Antibody variants against a tail fiber protein

A valine in a loop of the tail fiber protein marks this site, where side chains from both chains of an antibody Fv meet beside a target helix. All structures and outcomes here are computed rather than measured, with each substitution's effect inferred from a predicted interface.

Target sequence: MTKRIVLLNESSTTQLLNAVHYDIETSVNLISTVVLLDTGKVANDKAIAGILTDLEPGSSASITLNGKVFNILLTD

Starting Fv: VH: QVQLQQWGAGLLKPSETLSLTCAVYGGSIRNAILSWIRQPPGKGLEWIGEILVGLSPNYNPSLKSRVTMSVDTSKNQFSLKVSSVTAADTAVYFCARLEVRLSLTEVWGKGTTVTVSS VL: QSVLTQPPSASGTPGQRVSISCSGSSSNIGDYGVWWYQQLPGTAPKLLIFNDDERPSGVPDRFSGSKSGTSASLAISGLRSEDEADYYCAALDSSLNAQVFGTGTKVTVL

Structure prediction before any mutation:
């Protein structure tokens, strides 16, 4: 089963990221890149890394990045 | 260090399809924003579109009906097609790659001059 | 109609400070990050500023960006002859769902 990170913004736009569960660095880069596409600004990598480190499979967390609310879900 | 090499036919007749390719060296086309930008002679920059591998491309609405971007991950290349060209498509075309990881890095190709005959 | 408007030209003597404005709207500069590019004659553009006021590694600190409301500005302090170039702002625009470039400013060093 491929684990995926799902990023949802305030507009309820769902974006599917292909991320390896065991590679925090790649996941931070992908999330930062999607946030850049959505906000035109580079996001805080440390804040993203902190959320990902604490996420359990099947769980989600809310984070404010560049003034917009995103939900990060780690799938089973 | 990441470098981009771009190529394609530089002289076209009206109604032909412009086709350009950009190869990425020293980095992957994955996990980076891949873009095409053009500049008509003596004029400003015009964004054509962008793609992140795995997501749908996003195009300039004024060009969207005629533009297709694609990726070839096995060759580490990405491409631009512009159909039904006219003299208004005469420009220098640039590819660009943006990676936000660690320290933000944006690299551009040197440009390809495309002339559409009248 | 251009979405982001810049003055067509600006000039200064070596050592002066030159500022370039970029006028936009709430659908672009008001909501999204402003990026600035330098294009030396005959070359591809180079990123100078991202996130309104941040510099990539290798860009001298005499280049600075700022934003107020729906307008942005690039300042070049300690102007040098090698700064003679075209400068473009850029931002995402939500009405177009597209990146847009400003109209461009030619900086001349006198």
């Amino acid at each position: 089963m491929t684990k995926r990170i799902v990023l949802l913004n305030e507009s309820s736009t769902t974006q599917l990221l292909n991320a390896v569960h065991y590679d925090i660095e790649t996941s931070v880069n992908l999330i930062s890149t999607v946030v850049l596409l959505d906000t035109g600004k580079v996001a805080n990598d440390k804040a993203i890394a902190g959320i990902l480190t604490d996420l359990e499979p099947g769980s989600s967390a809310s984070i404010t990045l560049n003034g917009k609310v995103f939900n990060i879900l780690l799938t089973d | 260090q990441v470098q981009l090499q771009q190529w394609g036919a530089g002289l076209l007749k009206p109604s032909e399809t412009l086709s350009l390719t950009c190869a990425v060296y020293g980095g992957s086309i994955r996990n980076a924003i891949l873009s095409w930008i053009r500049q008509p002679p003596g004029k400003g920059l015009e964004w054509i579109g962008e793609i992140l591998v795995g997501l749908s491309p996003n195009y300039n609405p004024s060009l969207k009906s005629r533009v297709t971007m694609s990726v070839d991950t096995s060759k580490n290349q990405f491409s631009l097609k512009v159909s039904s060209v006219t003299a208004a498509d005469t420009a220098v075309y640039f590819c660009a790659r943006l990676e936000v990881r660690l320290s933000l890095t944006e690299v551009w190709g040197k440009g390809t001059t495309v002339t559409v005959s009248s | 109609q251009s979405v982001l408007t810049q003055p067509p030209s600006a000039s200064g003597t070596p050592g002066q400070r030159v500022s370039i404005s970029c006028s936009g709207s709430s659908s672009n500069i008001g909501d999204y990050g402003v990026w600035w590019y330098q294009q030396l004659p005959g070359t591809a553009p180079k990123l100078l500023i991202f996130n309104d006021d941040e510099r990539p590694s290798g860009v001298p600190d005499r280049f600075s960006g700022s934003k107020s409301g729906t307008s942005a500005s690039l300042a070049i302090s300690g102007l040098r002859s090698e700064d003679e170039a075209d400068y473009y702002c850029a931002a995402l625009d939500s009405s177009l769902n597209a990146q847009v470039f400003g109209t461009g400013t030619k900086v001349t060093v006198l």

Numbering is sequential along each chain, and antibody residues are labelled heavy or light. The valine is target Val42. In the starting design, the light chain covers the target stretch from Thr39 to Val42, while the heavy chain lies along the helix from Glu25 to Leu37. Each variant is made from, and compared with, the best design so far, called the parent.

1. Light glycine 33 to histidine: a far worse binder, by prediction. In the parent, this CDR-L1 glycine forms a hydrogen bond between its own backbone and that of target Thr39. The variant cannot be placed reliably on the target. Such a close approach of main chains probably leaves no room for a ring. The parent stays.

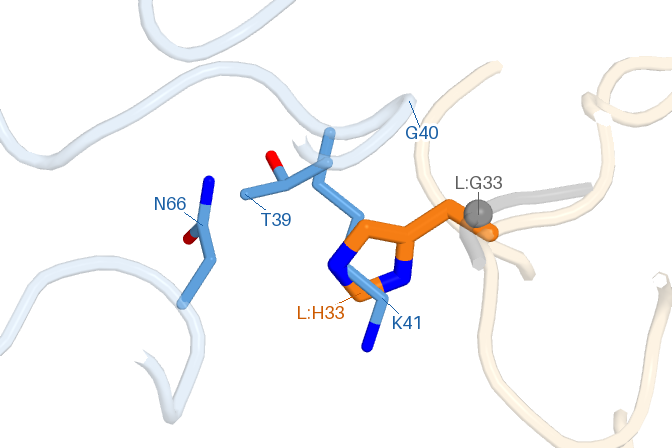
Light glycine 33 to histidine, overlaid on the parent's pose, with the old residue gray, the new one orange and target Thr39, Gly40, Lys41 and Asn66 blue. Here and below, any dashes link polar atoms that lie close in one sampled model; a bond that most other predictions lack is treated as absent in the text.

2. With heavy arginine 101 to tyrosine and light asparagine 51 to methionine, the predicted hold on the target loosens sharply. Heavy Arg101, in CDR-H3, makes a salt bridge with target Glu25 and a backbone hydrogen bond to target Asn29. Light Asn51, in CDR-L2, hydrogen bonds to the backbone of target Val42. No dependable complex emerges, and the blame cannot be divided between the substitutions. Neither is kept.

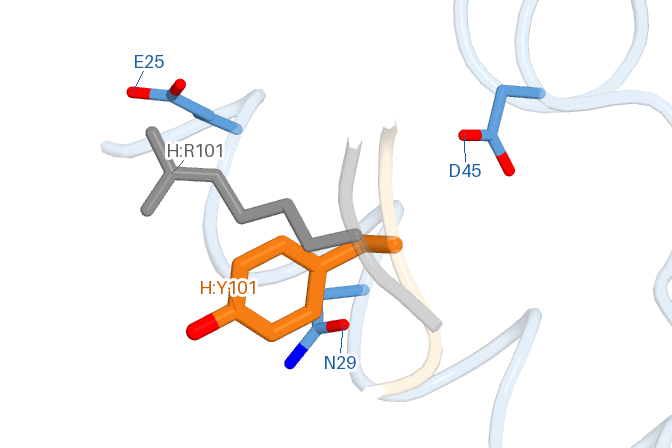
Heavy arginine 101 to tyrosine, overlaid on the parent's pose, with target Glu25, Asn29 and Asp45.

3. With light glycine 33 to aspartate, the antibody is expected to bind far less tightly. The parent's backbone bond to target Thr39 gives way to an uncertain placement, even though target Lys41 offers an opposite charge nearby. Since histidine and aspartate both fare badly, the likely need is for glycine's small size or backbone freedom. The glycine stays.

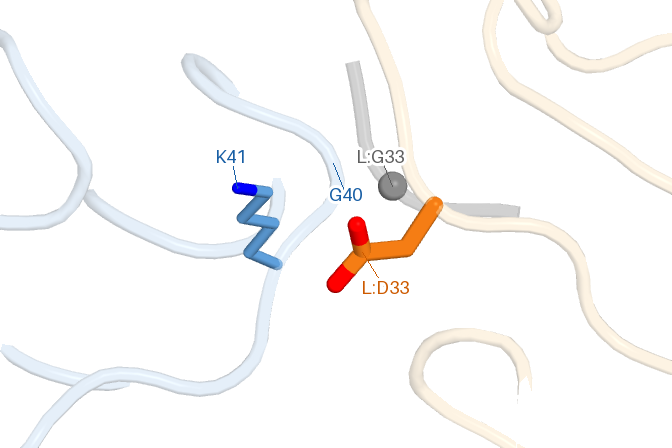
Light glycine 33 to aspartate, with target Gly40 and Lys41.

4. Light phenylalanine 50 to leucine: a much worse binder in the prediction. This framework phenylalanine rests against target Val42, and with leucine the antibody has no clear position on the target. Leucine is also hydrophobic, so the ring's shape or reach may be what matters. The parent is retained.

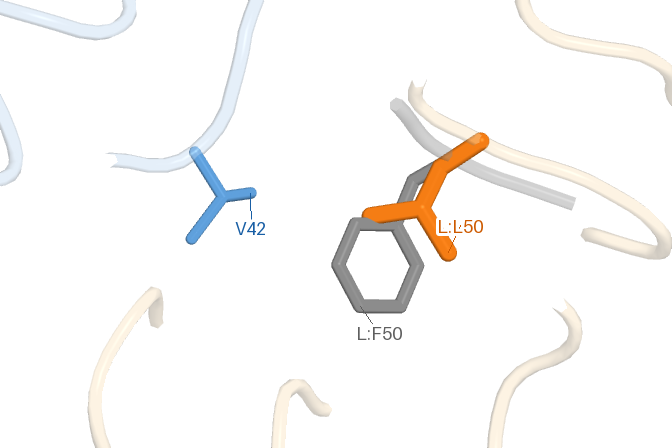
Light phenylalanine 50 to leucine, with target Val42.

5. With heavy arginine 101 to glycine, the modelled hold tightens. The salt bridge to target Glu25 and the backbone bond to target Asn29 go, and the glycine only brushes target Val28, Asn29, Ser32 and Asp45. Its neighbours engage instead: heavy Glu99 hydrogen bonds to target Asn29, heavy Val100 meets target Thr33, and heavy Leu102 lies against target Glu25. Heavy Glu50 and Leu98 leave target Leu37 and Leu36 respectively, and light Trp35 loses its bond to target Gly40. Removing a long side chain plausibly lets CDR-H3 settle better along the helix. This variant becomes the parent.

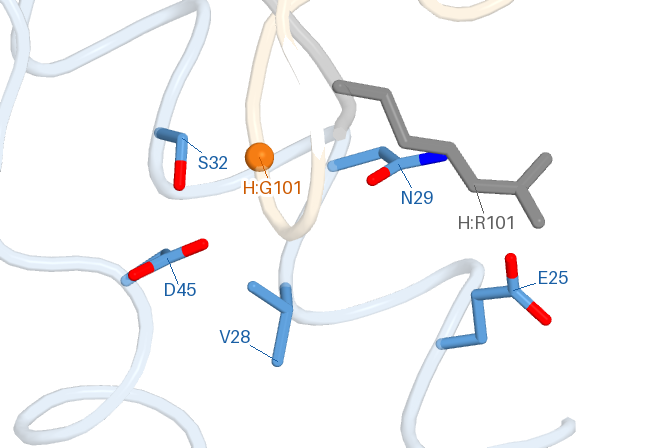
Heavy arginine 101 to glycine, with target Glu25, Val28, Asn29, Ser32 and Asp45.

6. With light asparagine 51 to isoleucine, binding is expected to be far weaker. The asparagine both touches target Val42 and hydrogen bonds to its backbone, whereas the variant yields no trustworthy arrangement. Isoleucine's branched, nonpolar side chain cannot supply that bond, which may explain the loss. The parent stays.

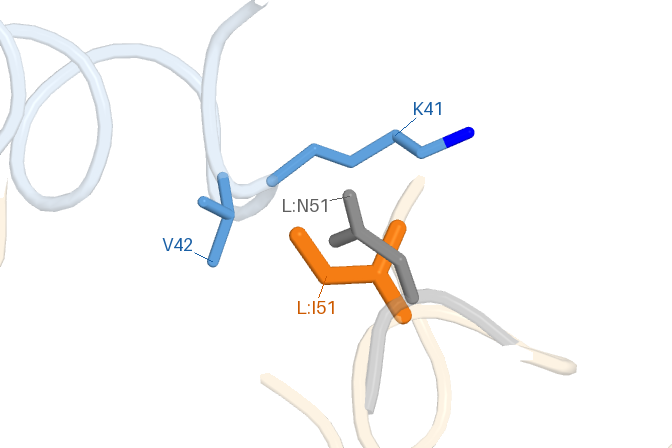
Light asparagine 51 to isoleucine, overlaid on the parent's pose, with target Lys41 and Val42.

7. Heavy leucine 102 to histidine with light asparagine 51 to leucine: a far worse binder, as computed. Heavy Leu102 lies against target Glu25 and Val28 and bonds through its backbone to target Asp45. Histidine makes that position more polar, while leucine removes the light-chain amide that bonds to target Val42. The complex is too uncertain to read, and either substitution could be responsible. Both are dropped.

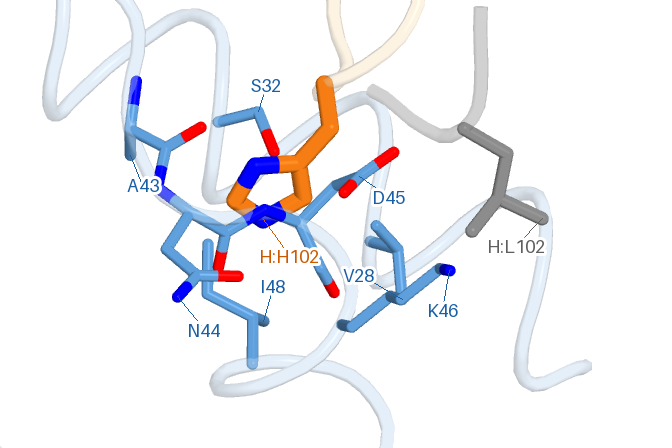
Heavy leucine 102 to histidine, overlaid on the parent's pose, with target residues including Val28, Ser32 and Asp45.

8. With heavy asparagine 31 to serine and heavy glutamate 99 to arginine, the predicted grip tightens. In CDR-H1, heavy Asn31 only grazes target Thr26, Leu30 and Thr33, whereas the serine makes a backbone hydrogen bond to target Asn29. The arginine trades glutamate's hydrogen bond to target Asn29 for packing against it, and adds a salt bridge with target Glu25. Heavy Val100 gains a backbone bond to target Asn29 but leaves Val42, and heavy Leu102 leaves target Glu25. A positive charge may suit this acidic neighbourhood, though this variant alone cannot apportion the credit. Both substitutions carry forward.

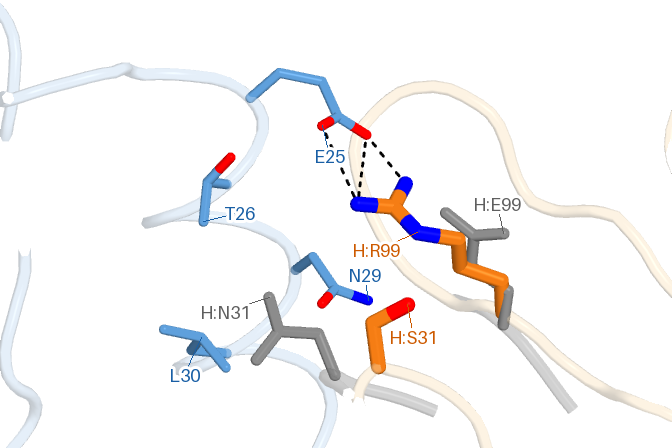
Heavy asparagine 31 to serine and heavy glutamate 99 to arginine, with target Glu25, Thr26, Asn29 and Leu30.

9. With light phenylalanine 50 to tryptophan and light asparagine 51 to tyrosine, the antibody is expected to bind much less tightly. Both new rings touch target Leu36 and Val42, and the tyrosine bonds to the backbone of target Gly40 in place of Val42. Meanwhile heavy Leu104 loses target Val42, light Tyr32 loses target Thr39, and light Gly33 loses the backbone bond that the parent now makes with target Gly40. Together, the larger rings seem to crowd out their neighbours. Neither is kept.

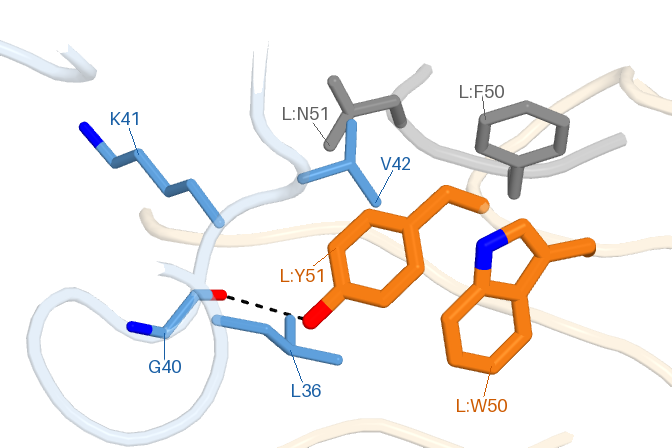
Light phenylalanine 50 to tryptophan and light asparagine 51 to tyrosine, with target Leu36, Gly40, Lys41 and Val42.

10. Heavy serine 31 to asparagine: essentially no change in predicted binding. The backbone bond to target Asn29 persists, and the asparagine adds a contact with target Leu30 to no evident benefit. This reversal suggests that heavy Arg99 accounts for the gain in variant 8. The parent keeps its serine.

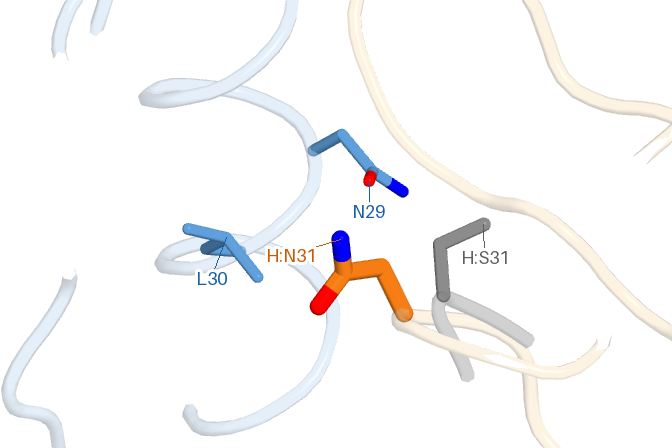
Heavy serine 31 to asparagine, with target Asn29 and Leu30.

11. With heavy serine 103 to glycine, the computed hold tightens. The serine has no consistent target contact, and the glycine merely skims target Asp45. The larger changes lie elsewhere in CDR-H3: heavy Val100 reaches target Leu36, heavy Gly101 makes a backbone bond to target Asn29, and heavy Leu102 regains target Glu25, although heavy Arg99 loses its salt bridge. The benefit is probably indirect, with glycine allowing a loop shape that fits the helix better. This variant becomes the parent.

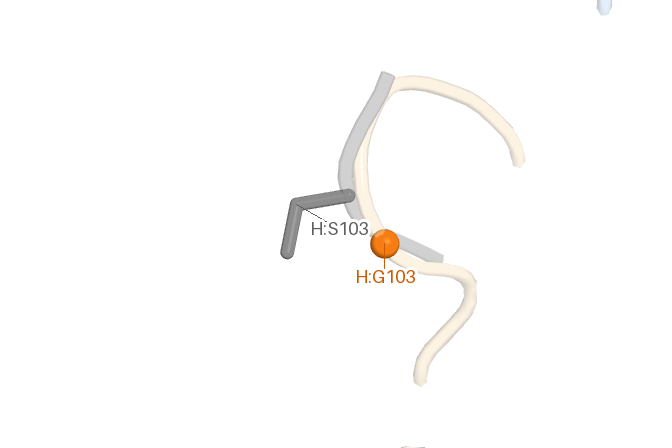
Heavy serine 103 to glycine, with no target residue near enough to be drawn.

12. With heavy arginine 99 to glutamate, the antibody is expected to bind less tightly. The arginine lies against target Asn29, which the glutamate scarcely reaches. This parent has no salt bridge here to lose, so the cost may come from poorer packing or from placing a negative charge near target Glu25. The arginine stays.

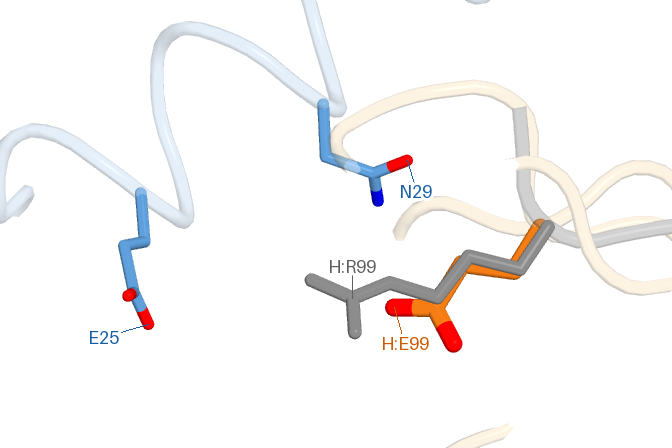
Heavy arginine 99 to glutamate, with target Glu25 and Asn29.

13. Heavy glycine 101 to leucine: a far worse binder, as modelled. The leucine contacts target Glu25, Asn29 and Asp45, but the backbone bond to Asn29 disappears. Heavy Arg99 also leaves target Asn29, and heavy Val100 leaves target Thr33 and Leu36. New contacts from heavy Ile33, heavy Glu50 and light Asn51 do not compensate. As with arginine, bulk here appears to keep neighbouring residues off the helix. The glycine is retained.

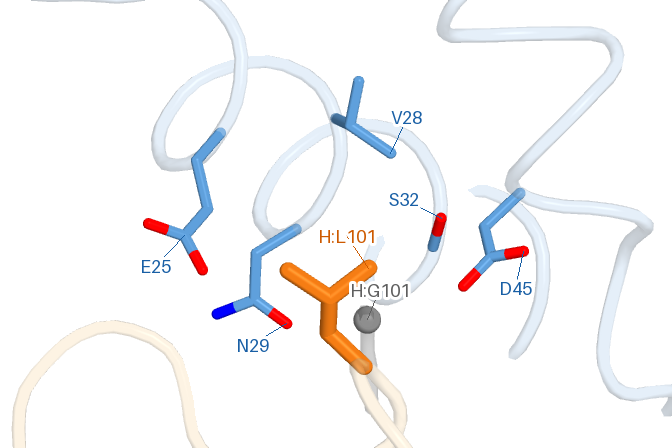
Heavy glycine 101 to leucine, with target Glu25, Val28, Asn29, Ser32 and Asp45.

14. With heavy valine 100 to lysine, the predicted hold loosens greatly. The valine nestles against target Ser32, Thr33 and Leu36 and bonds through its backbone to Asn29. The lysine instead touches target Val42 and forms a salt bridge with Asp45. Heavy Ser31, Arg99 and Gly101 all lose their interactions with target Asn29, while heavy Ile33, Glu50 and Leu55 gain contacts elsewhere. The charge pair seems a poor exchange for a close fit on the helix. The parent stays.

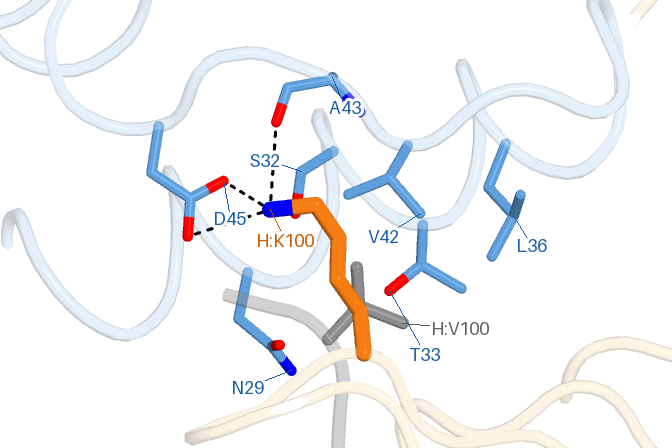
Heavy valine 100 to lysine, with target residues including Asn29, Thr33, Leu36, Val42 and Asp45.

15. With heavy arginine 99 to glutamate and heavy valine 100 to phenylalanine, binding is expected to be far weaker. Both parent residues engage target Asn29, and the variant cannot be positioned with any certainty. The glutamate is already unfavorable alone, and the larger loss here suggests that phenylalanine is too big for the valine's place on the helix. Neither is kept.

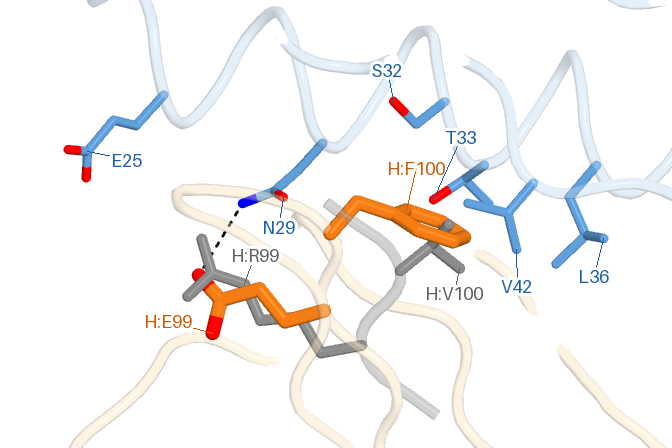
Heavy arginine 99 to glutamate and heavy valine 100 to phenylalanine, with target residues including Glu25, Asn29, Thr33 and Leu36.

The best design overall is variant 11, which is predicted to bind far better than the start, with a confidently modelled interface. It carries heavy Ser31, Arg99, Gly101 and Gly103, and its light chain is unchanged.

Final Fv: VH: QVQLQQWGAGLLKPSETLSLTCAVYGGSIRSAILSWIRQPPGKGLEWIGEILVGLSPNYNPSLKSRVTMSVDTSKNQFSLKVSSVTAADTAVYFCARLRVGLGLTEVWGKGTTVTVSS VL: QSVLTQPPSASGTPGQRVSISCSGSSSNIGDYGVWWYQQLPGTAPKLLIFNDDERPSGVPDRFSGSKSGTSASLAISGLRSEDEADYYCAALDSSLNAQVFGTGTKVTVL

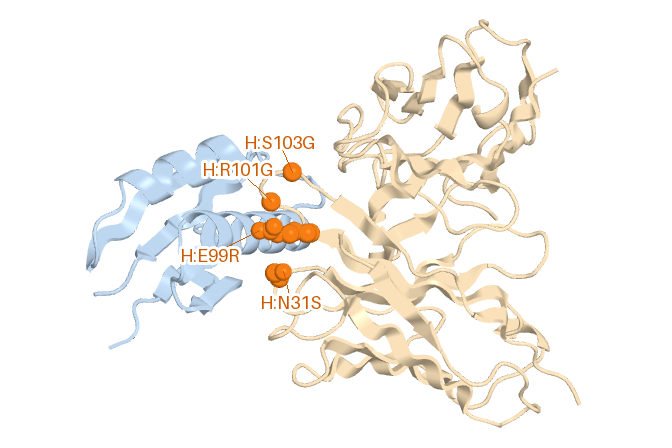
The whole final complex, with the target pale blue, the antibody pale orange and the side chains that differ from the start as orange spheres.

On the target helix, the predictions favor backbone hydrogen bonds to Asn29, supplied by heavy residues 31, 100 and 101. They prefer arginine to glutamate at heavy 99, a compact valine at heavy 100, and glycine at heavy 101 and 103, while heavy 31 accepts serine or asparagine. Hydrophobic side chains complete the fit, with heavy Leu102 against target Glu25 and Val28, and heavy Ile33 and Leu52 against target Thr33 and Leu37, though none of these is varied alone.

At the target loop, the predictions favor keeping light Gly33 for its backbone bond to target Gly40, light Asn51 for its bond to the backbone of target Val42, and light Phe50, which surrounds that valine together with light Trp35 and heavy Leu104. They argue against a side chain at light 33, a nonpolar replacement at light 51, leucine at light 50, enlarging light 50 and 51 together, and long or bulky residues at heavy 100 and 101, even when these offer a salt bridge.